# Designing a minibinder for the ribonuclease P protein component

Target sequence: MIRDESEWRAINRAPTTYMNQKFPKTQKLKSSKTIENLFLEAKTYSKFPIKIFFLPKENLETNLAAFAVPKRNFKSAVDRNRIKRQLREAYRLNKHILEENHGKKFVMLFLYLGKVKPQYAELEKAMVKLLKKLYDEMSQDKS

Starting binder sequence: HMSEEEIKEMLMEEFAIKRDIAQEFLEGAKATDDKDFAEILLILAIMLYKEPKQQGGSEEVLKEFEEIIKELIEIVESLQ

Predicted complex (target, then binder):
């Protein structure tokens, strides 16, 4: 049974996606109306080589971040895991951009779309720009 | 710089990448009894589906994507 990110890794030796926290306990999708609302609220921002997908989610204690590196672009699991670690570190060091006083939390997926192994500085610059743009979106939603 | 054909190929490649990742989410949902985890996987797949649906991805990729979403919904609804 998959209970958290650690179990995900154990079942999927070279998973495309990494998640940064334990899964929340109370998230129930009970109707097609709720699913339709998720589709409408989902948004995407791009700053090459990263694309972020995000969606506000009630009842999260903290933002949930997942990181994906496509097998199509990188056949080596070692390379994919390295890139995922770089994305996770760039997020970890800069997620404070999102932590100011809004109350809403997001489910986020960071997808690496580059075709070559990145330099960390490139990833971090893109990550910061995306997080600032997401922060601006959080502010607009309060209006 | 890029021709219309090159842009179209990049978009189709990106849609295929998103479908592949959504398929991985479906396999994860099939492997768990945890409804909360399965719900997160469904949410992630819905986020990936939005652009292909709106931008008119290939009919084959859209159909495969929609089947993945349908199966994810069924799994989530079946879990306790």
């Amino acid at each position: 049974m998959i209970r958290d990110e650690s179990e995900w890794r154990a079942i999927n030796r070279a998973p495309t996606t990494y998640m940064n926290q334990k899964f929340p306990k109370t998230q129930k999708l009970k109707s097609s109306k709720t699913i339709e609302n998720l589709f409408l609220e989902a948004k995407t921002y791009s700053k090459f080589p990263i694309k972020i997908f995000f969606l506000p989610k009630e009842n999260l204690e903290t933002n949930l971040a997942a990181f994906a590196v496509p097998k199509r672009n990188f056949k080596s699991a070692v390379d994919r895991n390295r890139i995922k670690r770089q994305l996770r570190e760039a997020y970890r060091l800069n997620k404070h951009i999102l932590e100011e006083n809004h109350g809403k939390k997001f489910v986020m997926l960071f997808l690496y779309l580059g075709k070559v192994k990145p330099q960390y500085a490139e990833l971090e610059k893109a990550m910061v720009k995306l997080l600032k743009k997401l922060y601006d979106e959080m502010s607009q939603d309060k209006s | 710089h890029m021709s219309e054909e090159e842009i179209k190929e990049m978009l189709m490649e990106e849609f295929a990448i998103k479908r592949d990742i959504a398929q991985e989410f479906l396999e994860g949902a099939k492997a768990t009894d945890d409804k909360d985890f399965a719900e997160i996987l469904l949410i992630l797949a819905i986020m990936l589906y939005k652009e292909p649906k709106q931008q008119g991805g290939s009919e084959e990729v859209l159909k495969e994507f929609e089947e993945i979403i349908k199966e994810l919904i069924e799994i989530v609804e079946s879990l306790q």

All structures and binding effects described here are computed predictions, not measurements.

## Along the binder's three helices

Problem: G28, in binder helix 1, only grazes target I2 and W8. Is G28E tolerated without loss of predicted affinity?

Solution: Yes, predicted affinity even improves, making this the best design so far. E28 has no steady target contact, but binder I21, E24 and F25 gain packing against target A68, K71 and L109, respectively. Binder I21 leaves target T16, and binder F37 leaves target I2. Replacing flexible glycine may steady the helix.

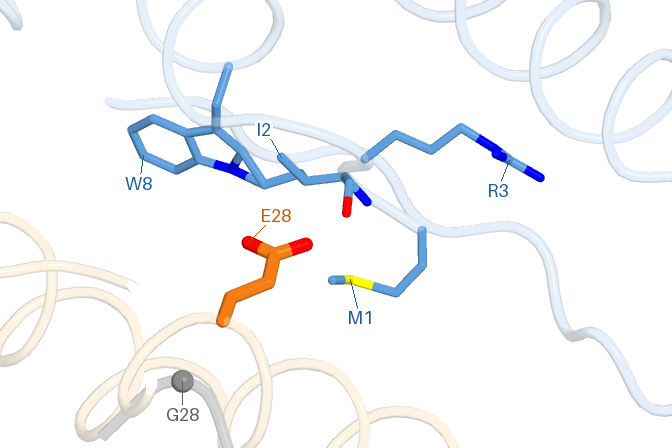
G28E near target I2 and W8, with the old side chain gray, the new one orange and target residues blue. The close-ups each come from a single predicted structure, whose polar contacts are dashed; the discussion ignores those that don't recur across predictions.

Problem: Binder L48, in helix 2, packs against target strand residues F53 and L109. What happens to predicted affinity with L48F?

Solution: It falls sharply, and the change is dropped. The prediction cannot place the binder reliably. The rigid ring is probably too bulky for the space leucine fills.

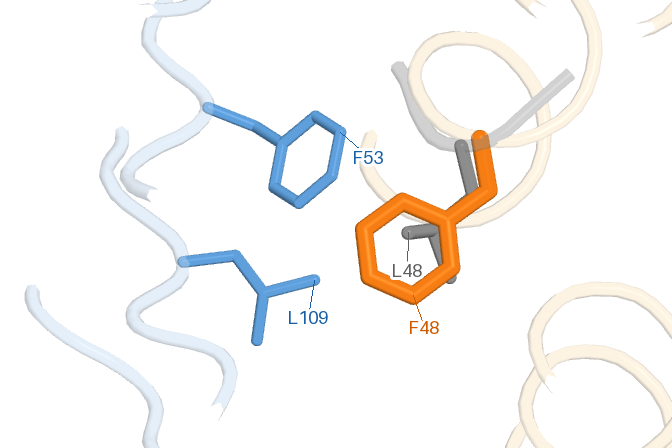
L48F overlaid on the earlier design's pose, beside target F53 and L109.

Problem: Binder E77, in helix 3, rests against target K30. Is E77R bad news for binding?

Solution: No, the prediction is about neutral, and E77 stays. Arginine only brushes K30, and binder M47 loses contact with target A42. Tolerance of a charge reversal suggests that this contact contributes little.

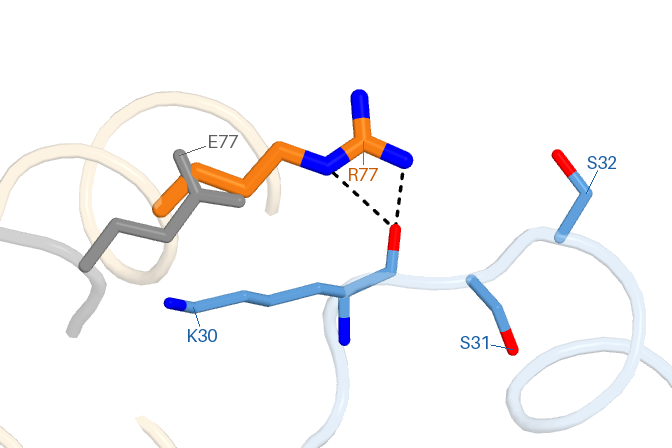
E77R near target K30, S31 and S32.

## Hydrophobic side chains of helices 1 and 2

Problem: Binder I17, in helix 1, lies against target loop residues P70 and R72. Can I17L be made without losing affinity?

Solution: No, predicted affinity drops, so isoleucine stays. Leucine keeps P70 but loses R72, while binder I21 also reaches P70. The two side chains are the same size, so where they branch probably matters to the fit.

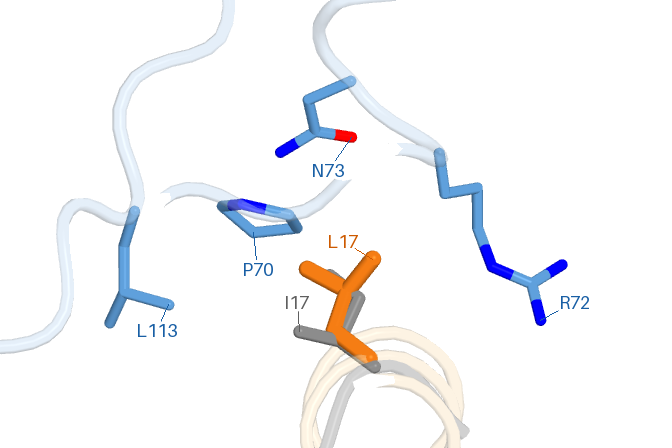
I17L beside target P70 and R72.

Problem: Binder M47, in helix 2, nestles against target A42, F53, F54 and L55. How does affinity respond to M47L?

Solution: Modelled affinity falls, and methionine is retained. Leucine touches the same residues, so the contacts do not explain the loss. Methionine's flexible, unbranched chain may follow this surface more closely.

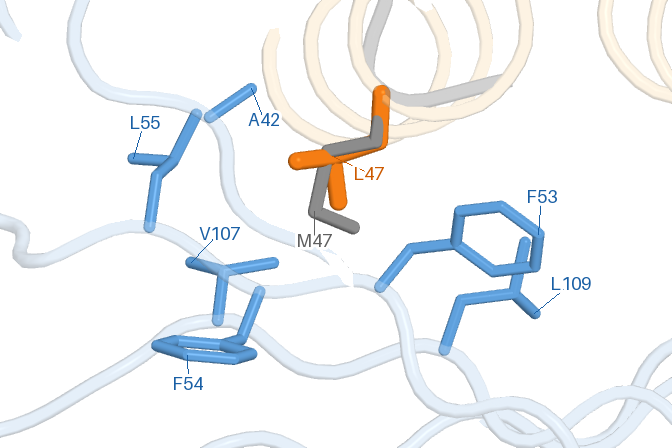
M47L among target A42, F53, F54 and L55.

Problem: Binder I17 still packs against target P70 and R72. Does I17W hurt binding?

Solution: Yes, predicted binding suffers greatly, and the change is discarded. Tryptophan adds target L111 and L113, and binder I40 gains target V107. However, binder E13 and E14 lose their salt bridges to target K115 and K51, and binder K18 leaves target F53. The large ring may shift helix 1, costing more than its extra packing provides.

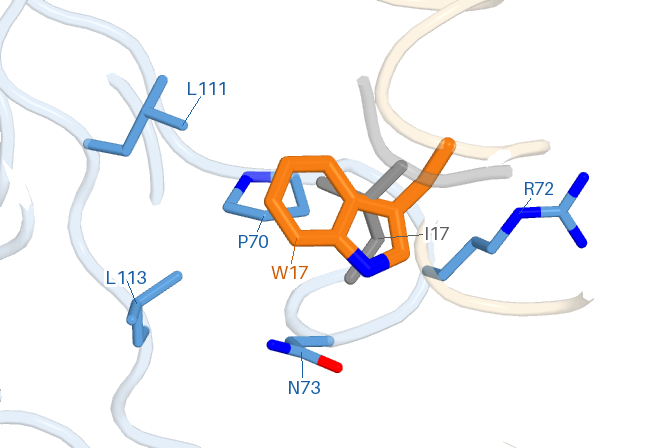
I17W with target P70, R72, L111 and L113.

Problem: Binder L48 sits against target F53 and L109. Is L48R tolerated?

Solution: No, computed affinity falls steeply, so leucine stays. As with phenylalanine, no reliable binding arrangement emerges. Arginine probably brings both excess length and a poorly accommodated charge to a snug hydrophobic site.

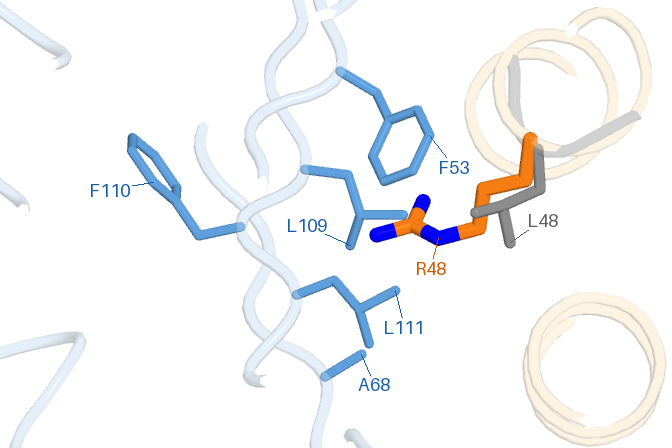
L48R overlaid on the earlier design's pose, near target F53 and L109.

## Facing the target's loops and strands

Problem: Binder E24, in helix 1, packs against target K71. What does E24L do to affinity?

Solution: Predicted affinity drops sharply, and glutamate is kept. Leucine finds no steady partner on the target. A negative, polar side chain probably suits the neighbourhood of this lysine, although the lost packing alone hardly explains so large an effect.

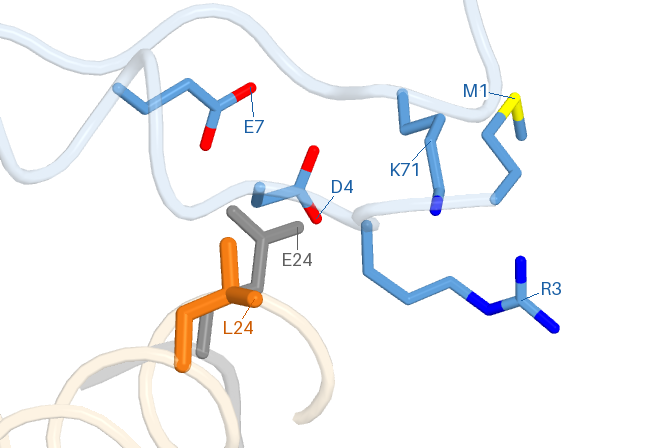
E24L with target R3 and K71.

Problem: Binder I40, in helix 2, contacts target F23 and L64. Is I40R bad for binding?

Solution: Yes, modelled binding weakens, so I40 remains. Arginine reaches the same partners, but holding a charged group near these nonpolar side chains probably costs it favorable interactions with water.

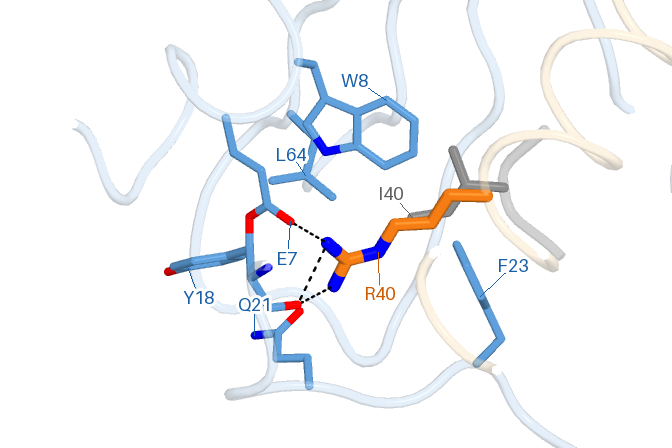
I40R beside target F23 and L64.

Problem: Binder E13, in helix 1, forms a salt bridge with target K115. Does affinity survive E13Y?

Solution: Yes, predicted affinity is about unchanged, and the best design so far keeps E13. Tyrosine packs against target R72 and K115 and hydrogen bonds to target N73. These contacts may make up for the missing salt bridge.

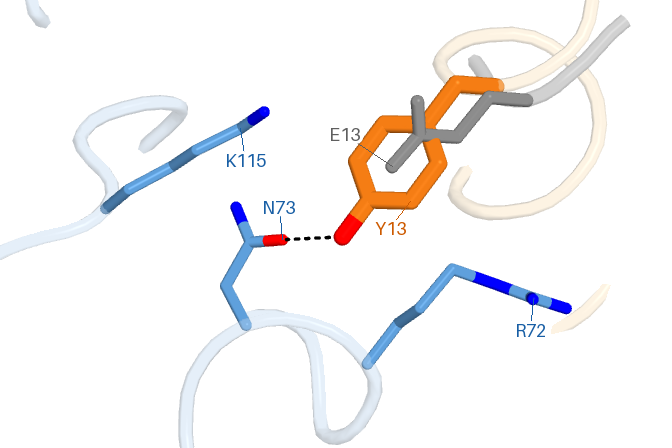
E13Y near target R72, N73 and K115.

Problem: Binder K18, in helix 1, packs against target F53 and lies close to target K51, which is also positively charged. What happens to affinity with K18Y?

Solution: Predicted affinity rises, and this design, carrying G28E and K18Y, becomes the best so far. Tyrosine hydrogen bonds to K51 and packs against target K51, F53 and L111. Binder I40 gains target T26, and binder E51 hydrogen bonds to target T44, while binder I43 loses target V107. The gain probably comes from replacing charge repulsion with a ring that suits the hydrophobic strands and a hydroxyl that suits the lysine.

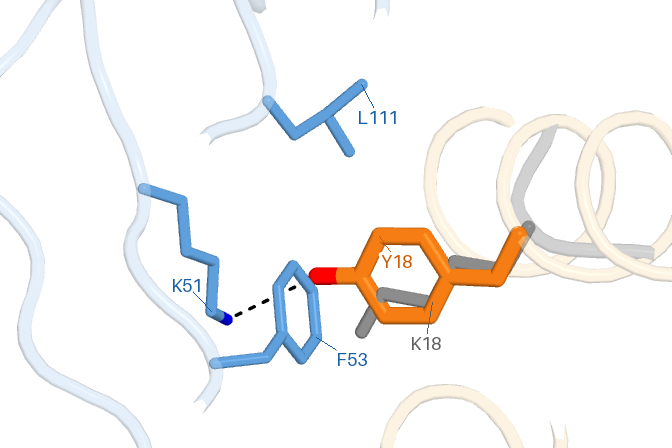
K18Y with target K51, F53 and L111.

## From the end of helix 1 into helix 2

Problem: In the best design so far, binder E28 in helix 1 just brushes target T17. Is E28Q harmful to binding?

Solution: No, predicted binding is about the same, and E28 stays. Glutamine rests against target A14, while binder I40 loses target T26. The charge seems unnecessary, which fits the idea that G28E helps by supporting the helix.

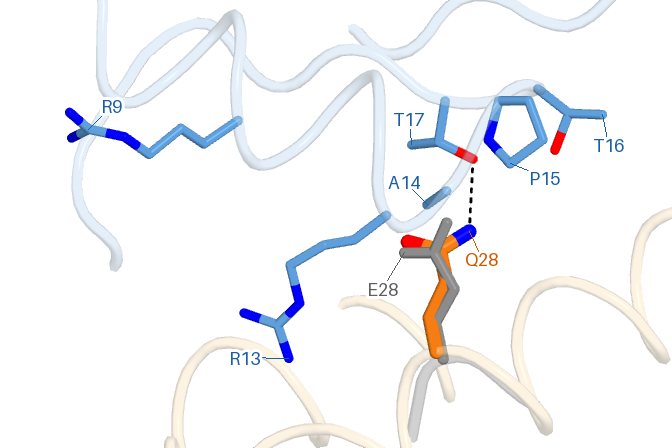
E28Q near target A14 and T17.

Problem: Binder E39, in helix 2, hydrogen bonds to target T26 and packs against T26 and L29. Is E39Q tolerated?

Solution: Yes, computed affinity is roughly unchanged, so E39 remains. Glutamine keeps L29 and hydrogen bonds to the backbone of target Q27, while binder D36 and I40 lose their contacts with T26. This target loop appears to accept either a charged or a neutral polar partner.

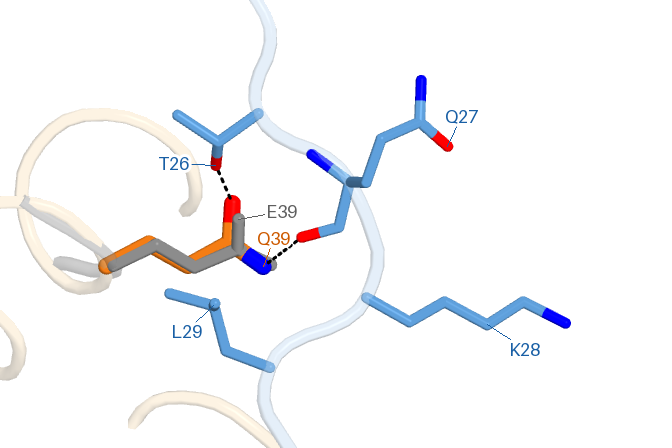
E39Q along target T26, Q27 and L29.

Problem: Binder D34, in the loop before helix 2, makes only glancing contact with target F23. How does D34A affect affinity?

Solution: Predicted affinity holds about steady, and the change is not kept. Alanine has no lasting target contact, and binder E24 loses its contacts with target T16 and K71. D34 probably contributes little, and E24's value may not depend on those particular contacts.

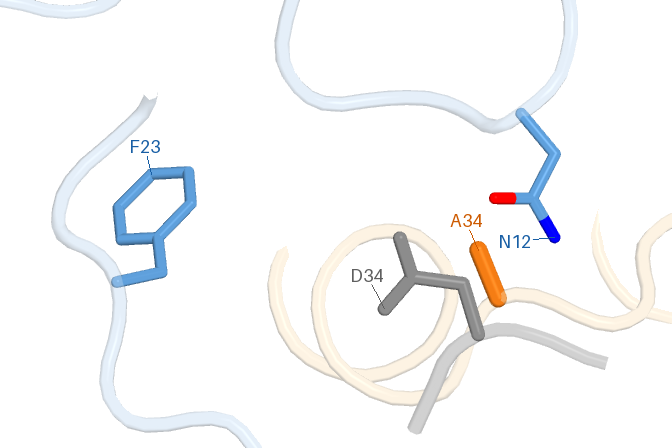
D34A near target N12 and F23.

Problem: Binder F37, in helix 2, packs against target M19 and F23. Does binding suffer with F37K?

Solution: No, it is predicted to be about the same, and F37 stays. Lysine merely grazes target Y18, while binder E24 and F25 lose target T16 and T17, respectively. The contacts do not explain this tolerance, though the patch may be peripheral.

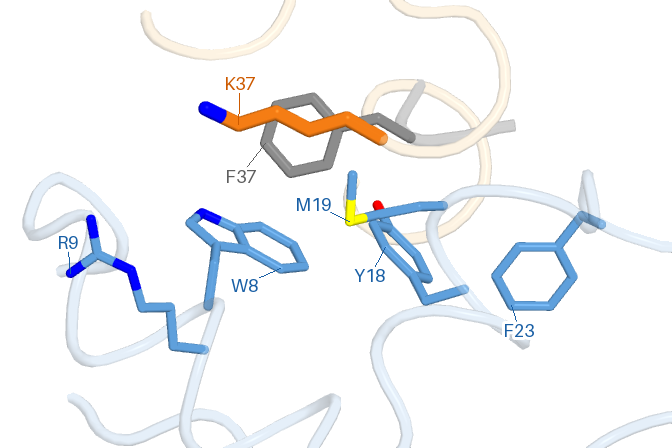
F37K among target Y18, M19 and F23.

Problem: Binder I46, in helix 2, lies against target helix residues L38 and F39. Does I46L preserve affinity?

Solution: Yes, modelled affinity is about level, and I46 is retained. Leucine packs against target I35 and L38. Binder F25 gains target T16 as E24 loses it, binder E28 reaches target P15 and Y18, and binder R19 moves away from like-charged target R72. The target helix seems to accommodate either branching pattern.

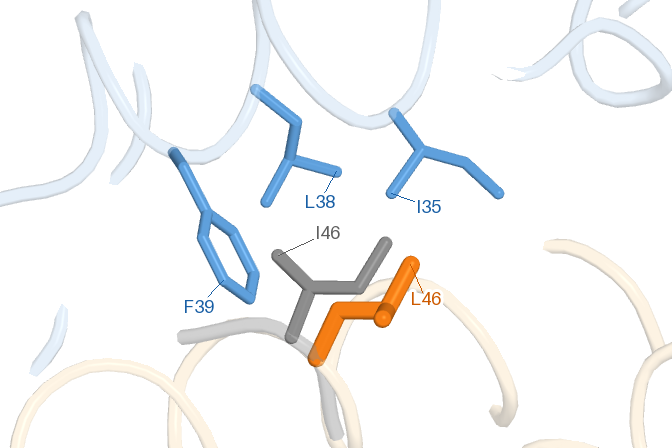
I46L against target I35, L38 and F39.

Problem: Binder D36, in helix 2, packs against target K25 and hydrogen bonds to the backbone of target T26. What happens to affinity with D36E?

Solution: Predicted affinity holds roughly steady, and D36 stays. Glutamate makes no steady target contact. Binder I43 regains target V107, while binder E24 and F25 lose target T16 and T17, respectively. The aspartate's contacts appear dispensable.

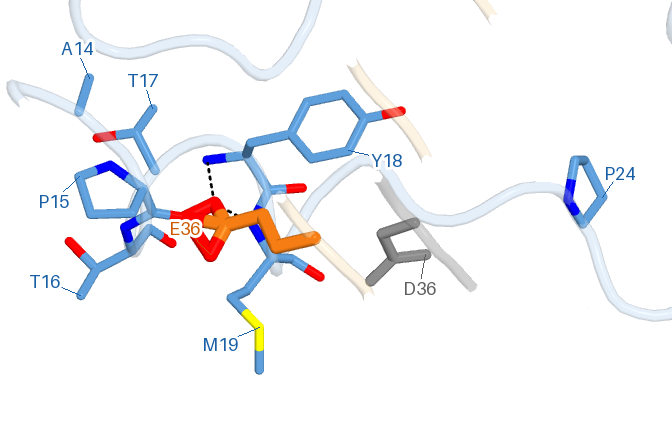
D36E near target M19 and P24.

## The whole interface

The best design overall carries G28E and K18Y and is predicted to bind more strongly than the starting binder, with a confidently modelled interface.

Final binder sequence: HMSEEEIKEMLMEEFAIYRDIAQEFLEEAKATDDKDFAEILLILAIMLYKEPKQQGGSEEVLKEFEEIIKELIEIVESLQ

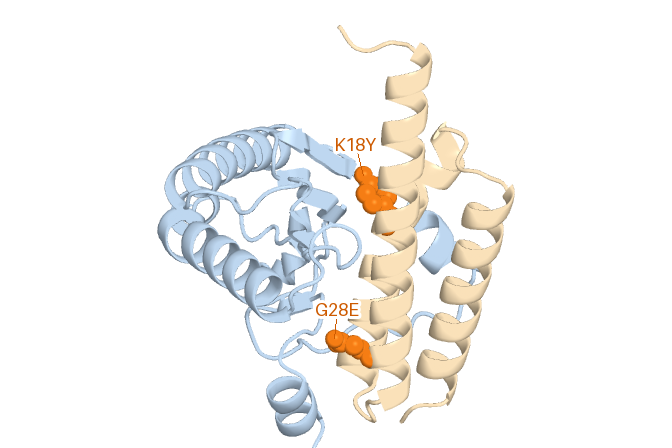
The final complex, with the target pale blue, the binder pale orange and the changed side chains at 18 and 28 as orange spheres.

The predictions favor closely fitting side chains over the target's strands. These are leucine at binder position 48 against target F53 and L109, methionine at 47 against target F53, F54 and L55, and isoleucine at 40 by target L64. Tyrosine at 18 serves both the hydrophobic surface and target K51.

Near the target loop containing P70, K71 and R72, they favor isoleucine at binder position 17 and glutamate at 24. At 28, glutamate or glutamine is preferred to glycine, probably for helix stability. Binder positions 13, 34, 36, 37, 39, 46 and 77 each tolerate the one alternative tried, with no clear predicted gain.

The predictions argue against bulky rings at binder positions 17 and 48, arginine at 40 and 48, and lysine at 18 facing target K51. They also disfavor leucine at 17, 24 and 47, so hydrophobic character alone is no substitute for the shape and polarity each site prefers.